# Redesigning an antibody Fv against thioredoxin from Ditylenchus dipsaci

The target is thioredoxin from Ditylenchus dipsaci.

Target sequence: MVVLEPKDTDEFEKILKNASKSKQMVVVDFFATWCGPCRMMGPKFHKMAEQYAEMIFVKLDVEEHEELVGEYDVKVMPTFVFIKNNDQVEMIEGNNEADLRAALEKHHK

Starting antibody, with VH and VL each numbered sequentially from the first residue: VH: QVQLQQPGAELVKPGASVKLSCKASGYTFTGRNMNWVKQRPGQGLEWIGNINIKFGTTNYNEKFKRKATLTVDTSSSTAYMQLSSLTSDDSAVYYCVRLKESPGVYFYWGQGTLVTVSA VL: DIVMTQAAPSVSVTPGESVSISCRSSKSFLEGGRISFLYWFLQRPGQSPQLLIYRISKRASGVPDRFSGSGSGTAFTLRISRVEAEDVGVYYCLQYLGGLYTFGAGTKLELK

All the structures and binding outcomes described here were computed by a model; none was measured in a laboratory.

1. The first variant made two swaps in the first VL loop: leucine 30 to arginine and isoleucine 35 to phenylalanine. Predicted binding was far weaker, so the parent sequence stayed as it was. In the parent, VL Leu30 packed against the target's Trp34, while VL Ile35 sat among the target's Val62, Val69, Val74, Lys75 and Met77. The model could not place the variant reliably. Arginine's charge probably suits the Trp34 contact poorly, but the pair was not separated.

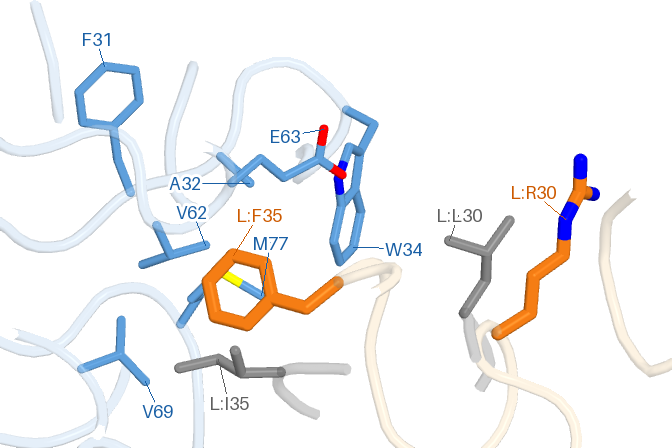
VL leucine 30 to arginine and isoleucine 35 to phenylalanine, near the target's Trp34, Val62, Val69 and Met77, with the old side chains gray, the new ones orange and the target's residues blue. Each close-up shows one of several predicted models, with close polar atoms joined by dashes; the text follows the consensus of the predictions, so the two can differ.

2. Three VH swaps came next: asparagine 33 to phenylalanine, asparagine 52 to leucine and glutamate 101 to glutamine. The variant came out far behind in the prediction and was dropped. The side chains of VH Asn33 and Asn52 had hydrogen-bonded to the target's backbone at Gly70 and Glu71, and VH Glu101 had packed on the target's His65. No dependable pose emerged for the variant. A likely factor is that phenylalanine and leucine side chains cannot form hydrogen bonds like those, though three swaps were made at once.

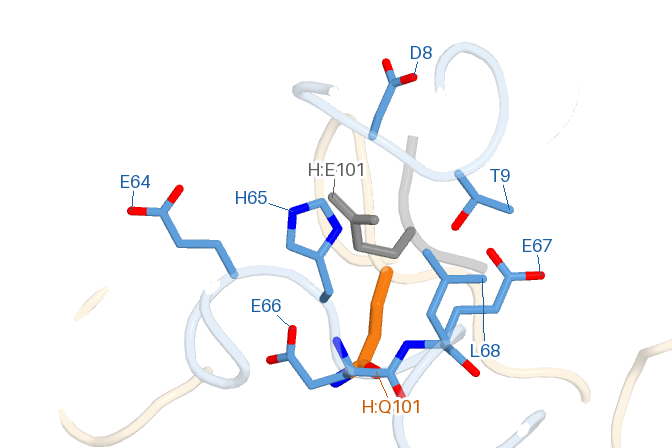
VH glutamate 101 to glutamine, laid onto the earlier pose, near the target's Thr9, His65, Glu66 and Glu67.

3. This variant paired VH leucine 99 to histidine with VL tyrosine 96 to valine. It was expected to hurt binding badly, and neither swap was kept. VH Leu99 had packed on the target's Glu66 and Glu67, and VL Tyr96 on the target's Val69. With both replaced, the model found no trustworthy arrangement. Valine is smaller than tyrosine and may cover Val69 less well, but the share of each swap is unknown.

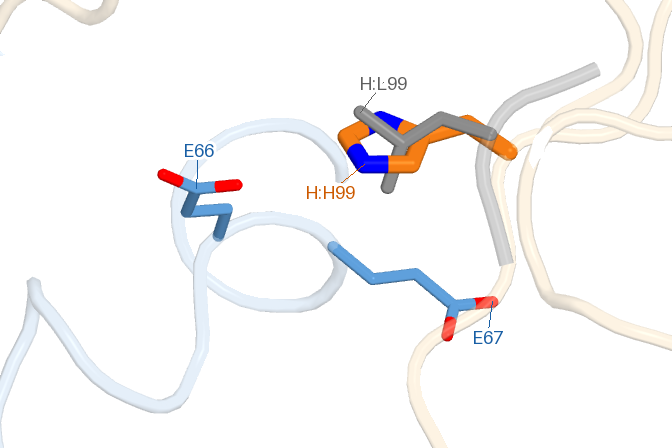
VH leucine 99 to histidine, near the target's Glu66 and Glu67.

4. Two more VH residues changed together: arginine 32 to leucine and proline 103 to aspartate. Predicted binding was stronger, and both swaps were carried into the parent sequence. VH Arg32 had formed salt bridges with the target's Glu13, Glu67 and Glu71; VH Leu32 kept only a backbone hydrogen bond to Glu71. VH Asp103 gained a backbone hydrogen bond to the target's Asp8, where proline had made no steady contact. Nearby, VH Phe29 now packed on the target's Lys17 and VH Thr30 engaged Glu13. These contacts do not show clearly why giving up the salt bridges paid off.

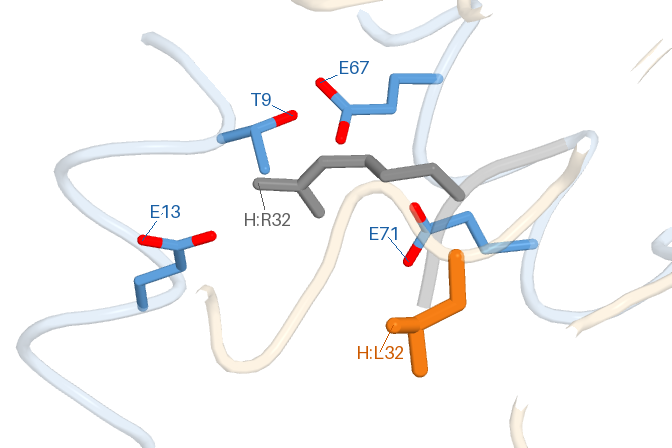
VH arginine 32 to leucine, near the target's Thr9, Glu13, Glu67 and Glu71.

5. A single swap followed in the second VH loop, lysine 54 to glycine. The prediction put it far behind the parent sequence, which was left unchanged. The side chain of VH Lys54 had hydrogen-bonded to the target's backbone at Asn86 and formed a salt bridge with Asp87. Glycine has no side chain to do either job, which probably explains why the modelled complex lost its reliable pose.

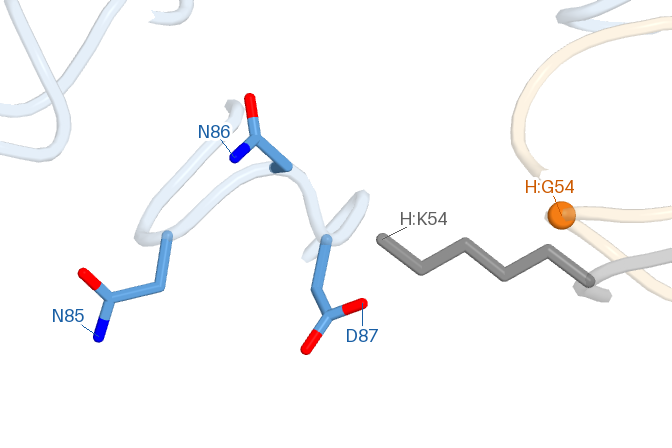
VH lysine 54 to glycine, laid onto the earlier pose, near the target's Asn85, Asn86 and Asp87.

6. Another lone swap took VH lysine 100 to valine. Predicted binding was weaker, and lysine was retained. VH Lys100 had formed salt bridges with the target's Asp10 and Glu13, whereas VH Val100 made only slight contact with Glu67. Contacts from VH Phe29, Thr30 and Gly31 were also lost, while a few appeared elsewhere, including one between VL Ile35 and the target's Val76. The simplest reading is that an uncharged side chain cannot answer those two acids.

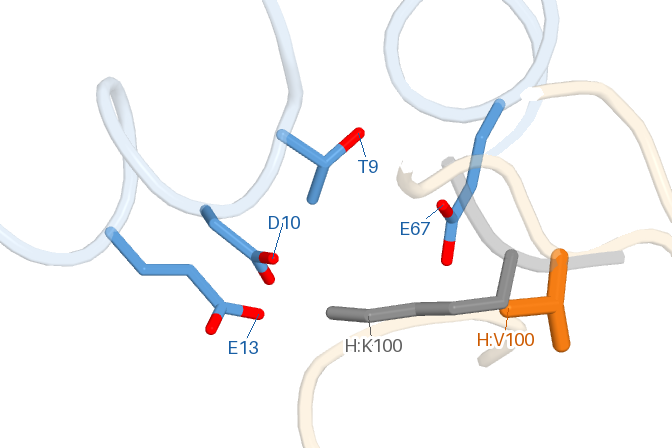
VH lysine 100 to valine, near the target's Asp10, Glu13 and Glu67.

7. Here VH threonine 28 to serine was combined with VL isoleucine 35 to methionine and VL tyrosine 96 to isoleucine. The result was a far weaker predicted binder, and none of the three was adopted. VH Thr28 had made only marginal contact with the target's Glu13, and VH Ser28 made none that lasted. VL Met35 kept most of its hydrophobic neighbours but lost the target's Val69, and VL Ile96 lost Val69 too. That valine may have been left poorly covered, though the trio was not taken apart.

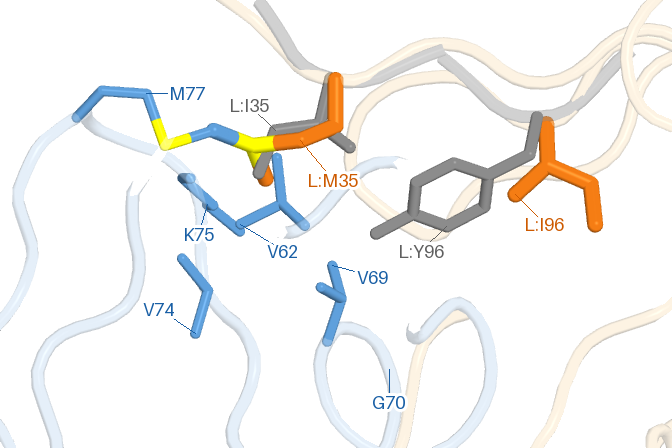
VL isoleucine 35 to methionine and tyrosine 96 to isoleucine, near the target's Val62, Val69, Val74 and Met77.

8. The next variant joined VH isoleucine 53 to proline, VH glutamate 101 to glutamine and VL tyrosine 96 to arginine. It came out behind in the prediction, so the parent sequence stood. VH position 53 made no steady contact before or after. VH Gln101 had side-chain hydrogen bonds to the target's backbone at Glu64, Glu66 and Glu67, where VH Glu101 had bonded to Thr9 and sat close to the like-charged Glu66. VL Arg96 gave up packing on the target's Val69 for a hydrogen bond to the backbone of Val74. Losing that hydrophobic contact may have counted against the variant, but the swaps cannot be weighed individually.

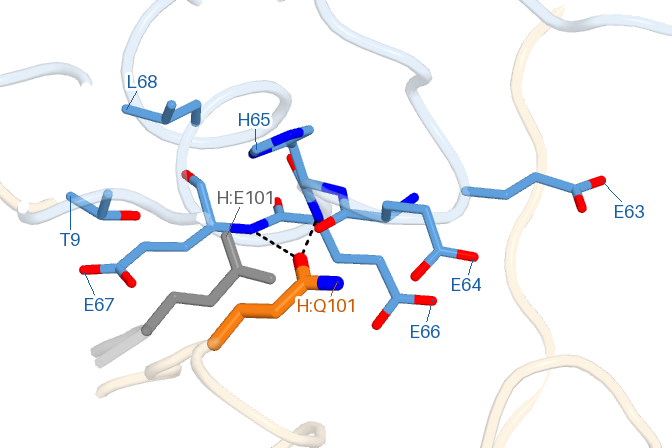
VH glutamate 101 to glutamine, near the target's Thr9, Glu64, His65, Glu66 and Glu67.

9. Two VH swaps were tried together: phenylalanine 29 to histidine and glutamate 101 to glutamine. The model expected much weaker binding, and both were set aside. VH Phe29 had packed on the target's Glu13, Lys17 and Asn86; VH Glu101 had touched Thr9, His65 and Glu67. The variant's pose was too uncertain to compare contacts, so the cause remains open.

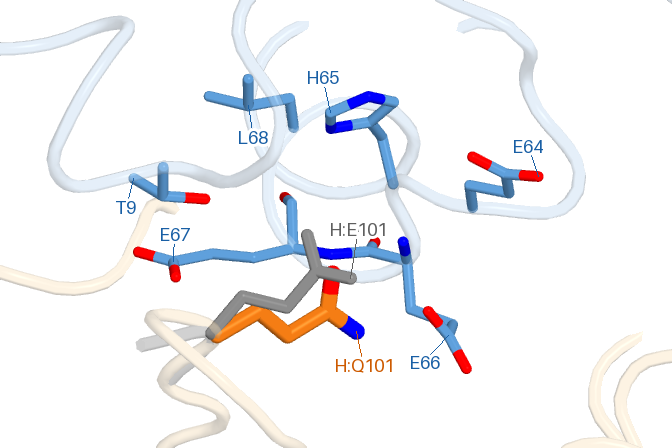
VH glutamate 101 to glutamine, laid onto the earlier pose, near the target's Thr9, His65, Glu66 and Glu67.

10. This time VH phenylalanine 55 to isoleucine and VH glutamate 101 to glutamine were joined by VL glycine 98 to valine. Predicted binding improved, and all three entered the parent sequence. VH Phe55 had only grazed the target, and VH Ile55 made no steady contact. VH Gln101 formed side-chain hydrogen bonds to the target's backbone at Glu64 and Glu66, while VL Val98 packed on the target's Lys75. Removing a negative charge from beside Glu66 may have helped, but the gain belongs to the trio as tested.

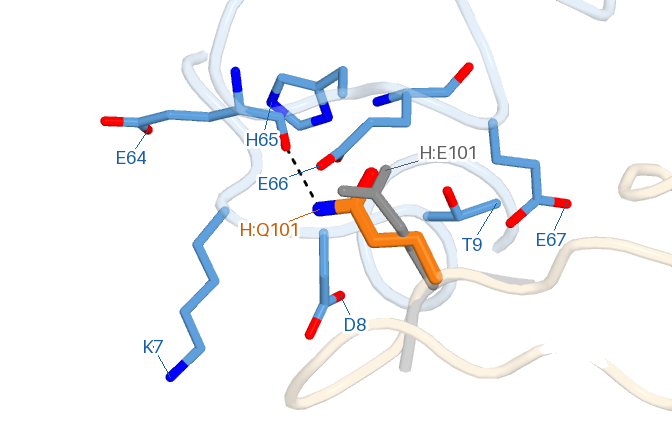
VH glutamate 101 to glutamine, near the target's Thr9, Glu64, His65, Glu66 and Glu67.

11. VH phenylalanine 29 to histidine returned, now alone and on the updated parent. The variant was predicted to bind better, and histidine was carried forward. VH His29 kept a backbone hydrogen bond to the target's Glu13 and still packed on it, but lost Lys17 and Asn86. A polar ring may suit an acidic neighbour better than a purely hydrophobic one. That does not explain why the same swap fared so poorly in variant 9, on an earlier parent.

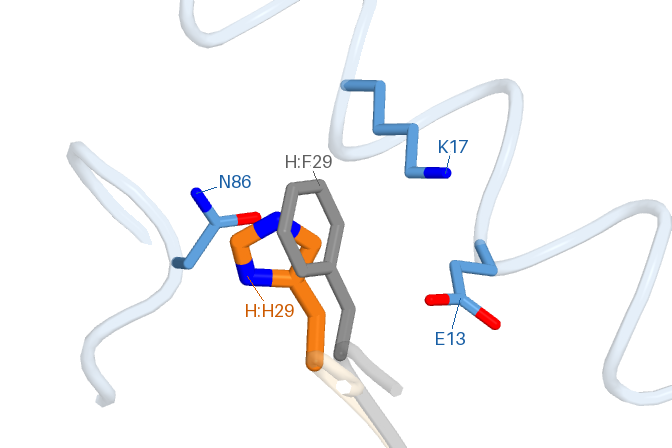
VH phenylalanine 29 to histidine, near the target's Glu13, Lys17 and Asn86.

12. Three swaps were combined: VH lysine 100 to valine, VL isoleucine 35 to phenylalanine and VL tyrosine 96 to arginine. The prediction was far worse, and the parent sequence was kept. VH Lys100 had held a salt bridge with the target's Asp10, VL Ile35 had filled a hydrophobic patch, and VL Tyr96 had covered Val69. None of this could be traced in the variant, which had no settled pose. Loss of the Asp10 salt bridge is one plausible contributor among the three changes.

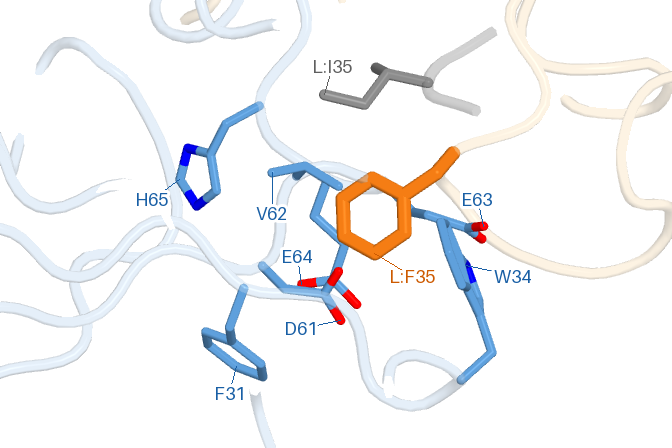
VL isoleucine 35 to phenylalanine, laid onto the earlier pose, near the target's Trp34, Val62 and His65.

13. The two VL swaps were then tested without the VH one: isoleucine 35 to phenylalanine and tyrosine 96 to arginine. Predicted binding was again far weaker, and neither was retained. The parent's VL Ile35 and Tyr96 both packed on the target's Val69, and again the variant could not be placed with any certainty. Arginine's charge beside a valine is a possible problem, but this pair alone could not show which swap mattered.

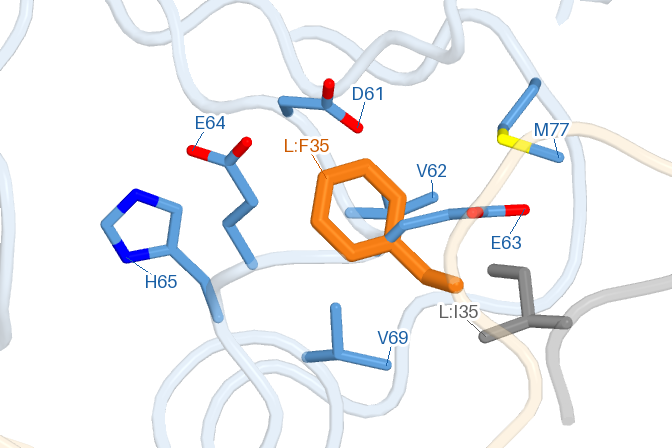
VL isoleucine 35 to phenylalanine, laid onto the earlier pose, near the target's Val62, His65, Val69 and Met77.

14. VL tyrosine 96 to arginine was next tried by itself. It was expected to hurt binding severely, and tyrosine stayed. The contact at stake was the packing of VL Tyr96 on the target's Val69, and the model offered no firm pose with arginine there. A charged, non-aromatic side chain is probably a poor substitute against that hydrophobic residue.

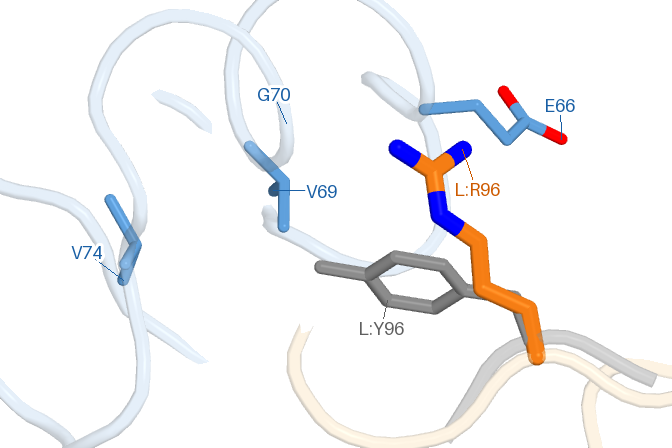
VL tyrosine 96 to arginine, laid onto the earlier pose, near the target's Glu66, Val69 and Val74.

15. The other half of that pair, VL isoleucine 35 to phenylalanine, was also tested alone. Predicted binding was essentially unchanged, and the parent sequence kept isoleucine. VL Phe35 still packed on the target's Val62, Val69, Val74 and Met77, adding Trp34 but losing Lys75. Elsewhere, VH His29 lost its backbone hydrogen bond to Glu13, while VH Leu99 gained packing on Glu67. Both side chains are hydrophobic, which may be why the patch accepted either.

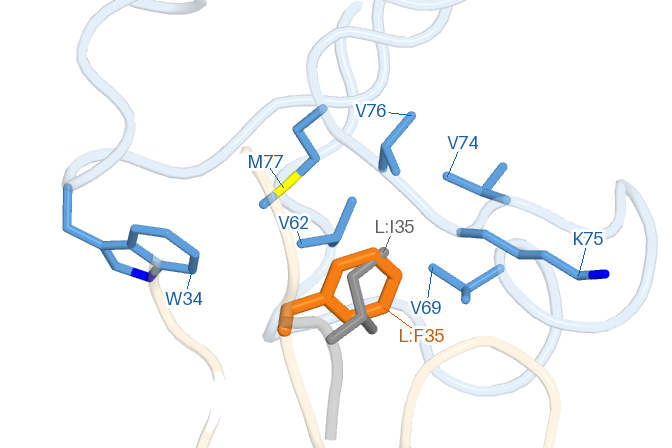
VL isoleucine 35 to phenylalanine, near the target's Trp34, Val62, Val69, Val74 and Met77.

16. Two VH swaps followed: asparagine 33 to phenylalanine and glutamine 101 back to glutamate. The variant fell far behind in the prediction, and both were rejected. VH Phe33 packed on the target's Gly70 and Glu71 but lost the side-chain hydrogen bond to Gly70's backbone. VH Glu101 turned to Asp8 and Thr9, giving up the bonds to the backbone of Glu64 and Glu66. The lost Gly70 bond probably mattered, though the restored negative charge may have contributed.

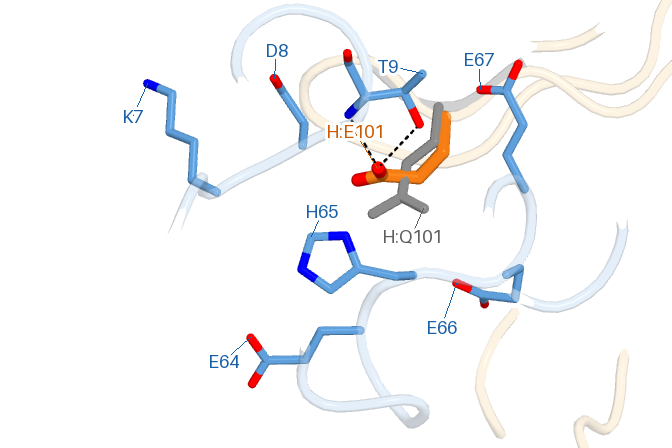
VH glutamine 101 to glutamate, near the target's Asp8, Thr9, Glu64, His65 and Glu66.

17. VH isoleucine 53 to proline was tested on its own. Predicted binding was weaker, and isoleucine remained. Neither residue made steady contact with the target, so the effect must have been indirect. VH His29 exchanged its backbone hydrogen bond to Glu13 for side-chain bonds to Glu13 and Glu71, and VH Ser102 lost its hydrogen bond to Asp10. Proline's rigidity may have disturbed the loop, but the contacts do not prove it.

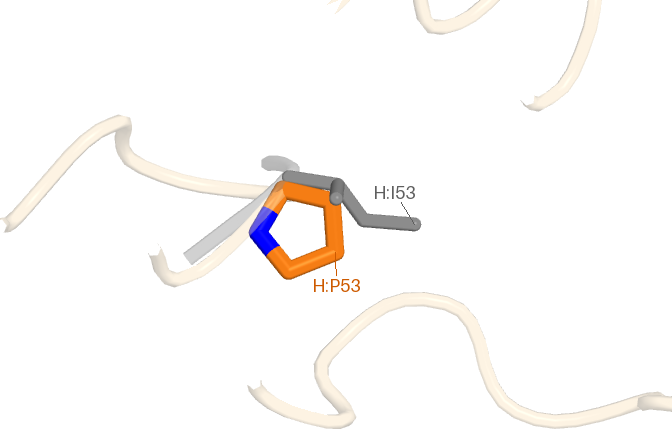
VH isoleucine 53 to proline, with no target residue close enough to be drawn.

18. This variant combined VH histidine 29 back to phenylalanine with VH glycine 31 to serine. It came out behind the parent sequence, which was left intact. VH Phe29 packed on the target's Glu13 and Glu71 but lost the backbone hydrogen bond to Glu13. VH Gly31 had made backbone hydrogen bonds to Glu67 and Glu71; VH Ser31 used its side chain to bond to Glu71 instead. Phenylalanine's lack of polarity may be a drawback beside these acids, though serine's share is unresolved.

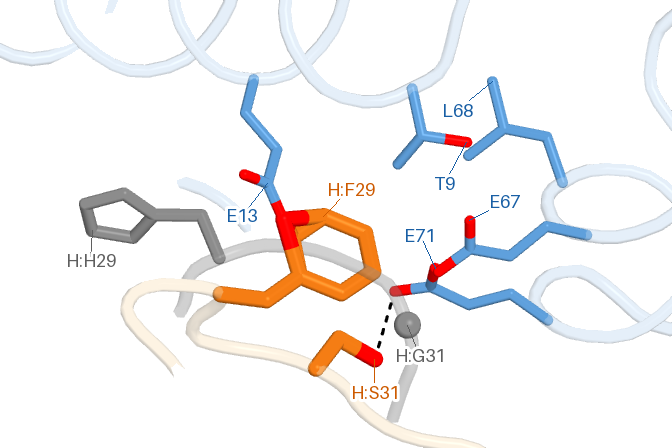
VH histidine 29 to phenylalanine and glycine 31 to serine, near the target's Glu13, Glu67 and Glu71.

The best design was therefore the parent sequence set by variant 11. It carries VH His29, Leu32, Ile55, Gln101 and Asp103, and VL Val98. Its predicted binding is far stronger than that of the starting antibody.

Final design, VH and VL: VH: QVQLQQPGAELVKPGASVKLSCKASGYTHTGLNMNWVKQRPGQGLEWIGNINIKIGTTNYNEKFKRKATLTVDTSSSTAYMQLSSLTSDDSAVYYCVRLKQSDGVYFYWGQGTLVTVSA VL: DIVMTQAAPSVSVTPGESVSISCRSSKSFLEGGRISFLYWFLQRPGQSPQLLIYRISKRASGVPDRFSGSGSGTAFTLRISRVEAEDVGVYYCLQYLVGLYTFGAGTKLELK

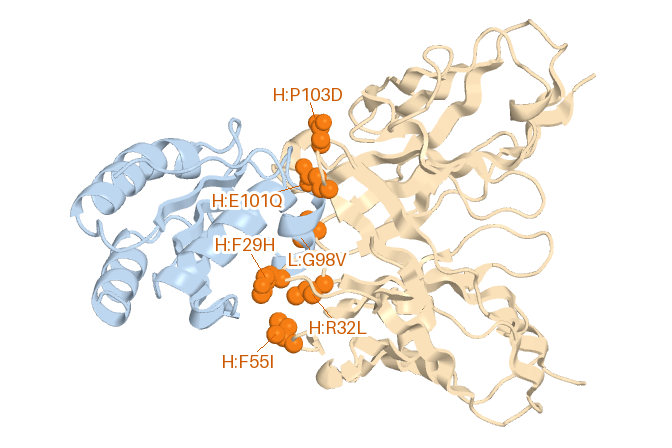
The whole final complex, with the target pale blue, the binder pale orange and the side chains that differ from the start as orange spheres.

## What this target wants from a binder

The predictions favor a binder that meets a strongly acidic surface with well-placed positive and polar groups, and a small hydrophobic patch with matching side chains. In VH, lysine is favored at position 54, facing Asn86 and Asp87, and at position 100, facing Asp10. Each lost ground when replaced alone. Positive charge is not needed everywhere, since the variant that removed VH Arg32 was predicted to improve, although VH Asp103 arrived with it.

VH positions 33 and 52 appear to want asparagine, whose side chain reaches the target's backbone. Their replacements did badly, but only in combinations. At VH 101, glutamine looks preferable to glutamate near Glu64 and Glu66, again without an isolated test. At VH 29, histidine is favored in the final setting, though not in every background. VH Ile53 is best not replaced by proline, even though it makes no steady contact.

In VL, tyrosine 96 should be kept against Val69: arginine alone was strongly disfavored, and valine and isoleucine appeared only in losing combinations. Position 35 needs a hydrophobic side chain, and isoleucine and phenylalanine were predicted to serve about equally well. VL Arg55, bonded to Glu63, Glu64 and Glu66 in the final model, was never varied, so its importance is untested.

The main things to avoid are losing the lysines at VH 54 and 100, putting charge at VL 96, and adding negative charge near the target's acidic residues without a clear partner.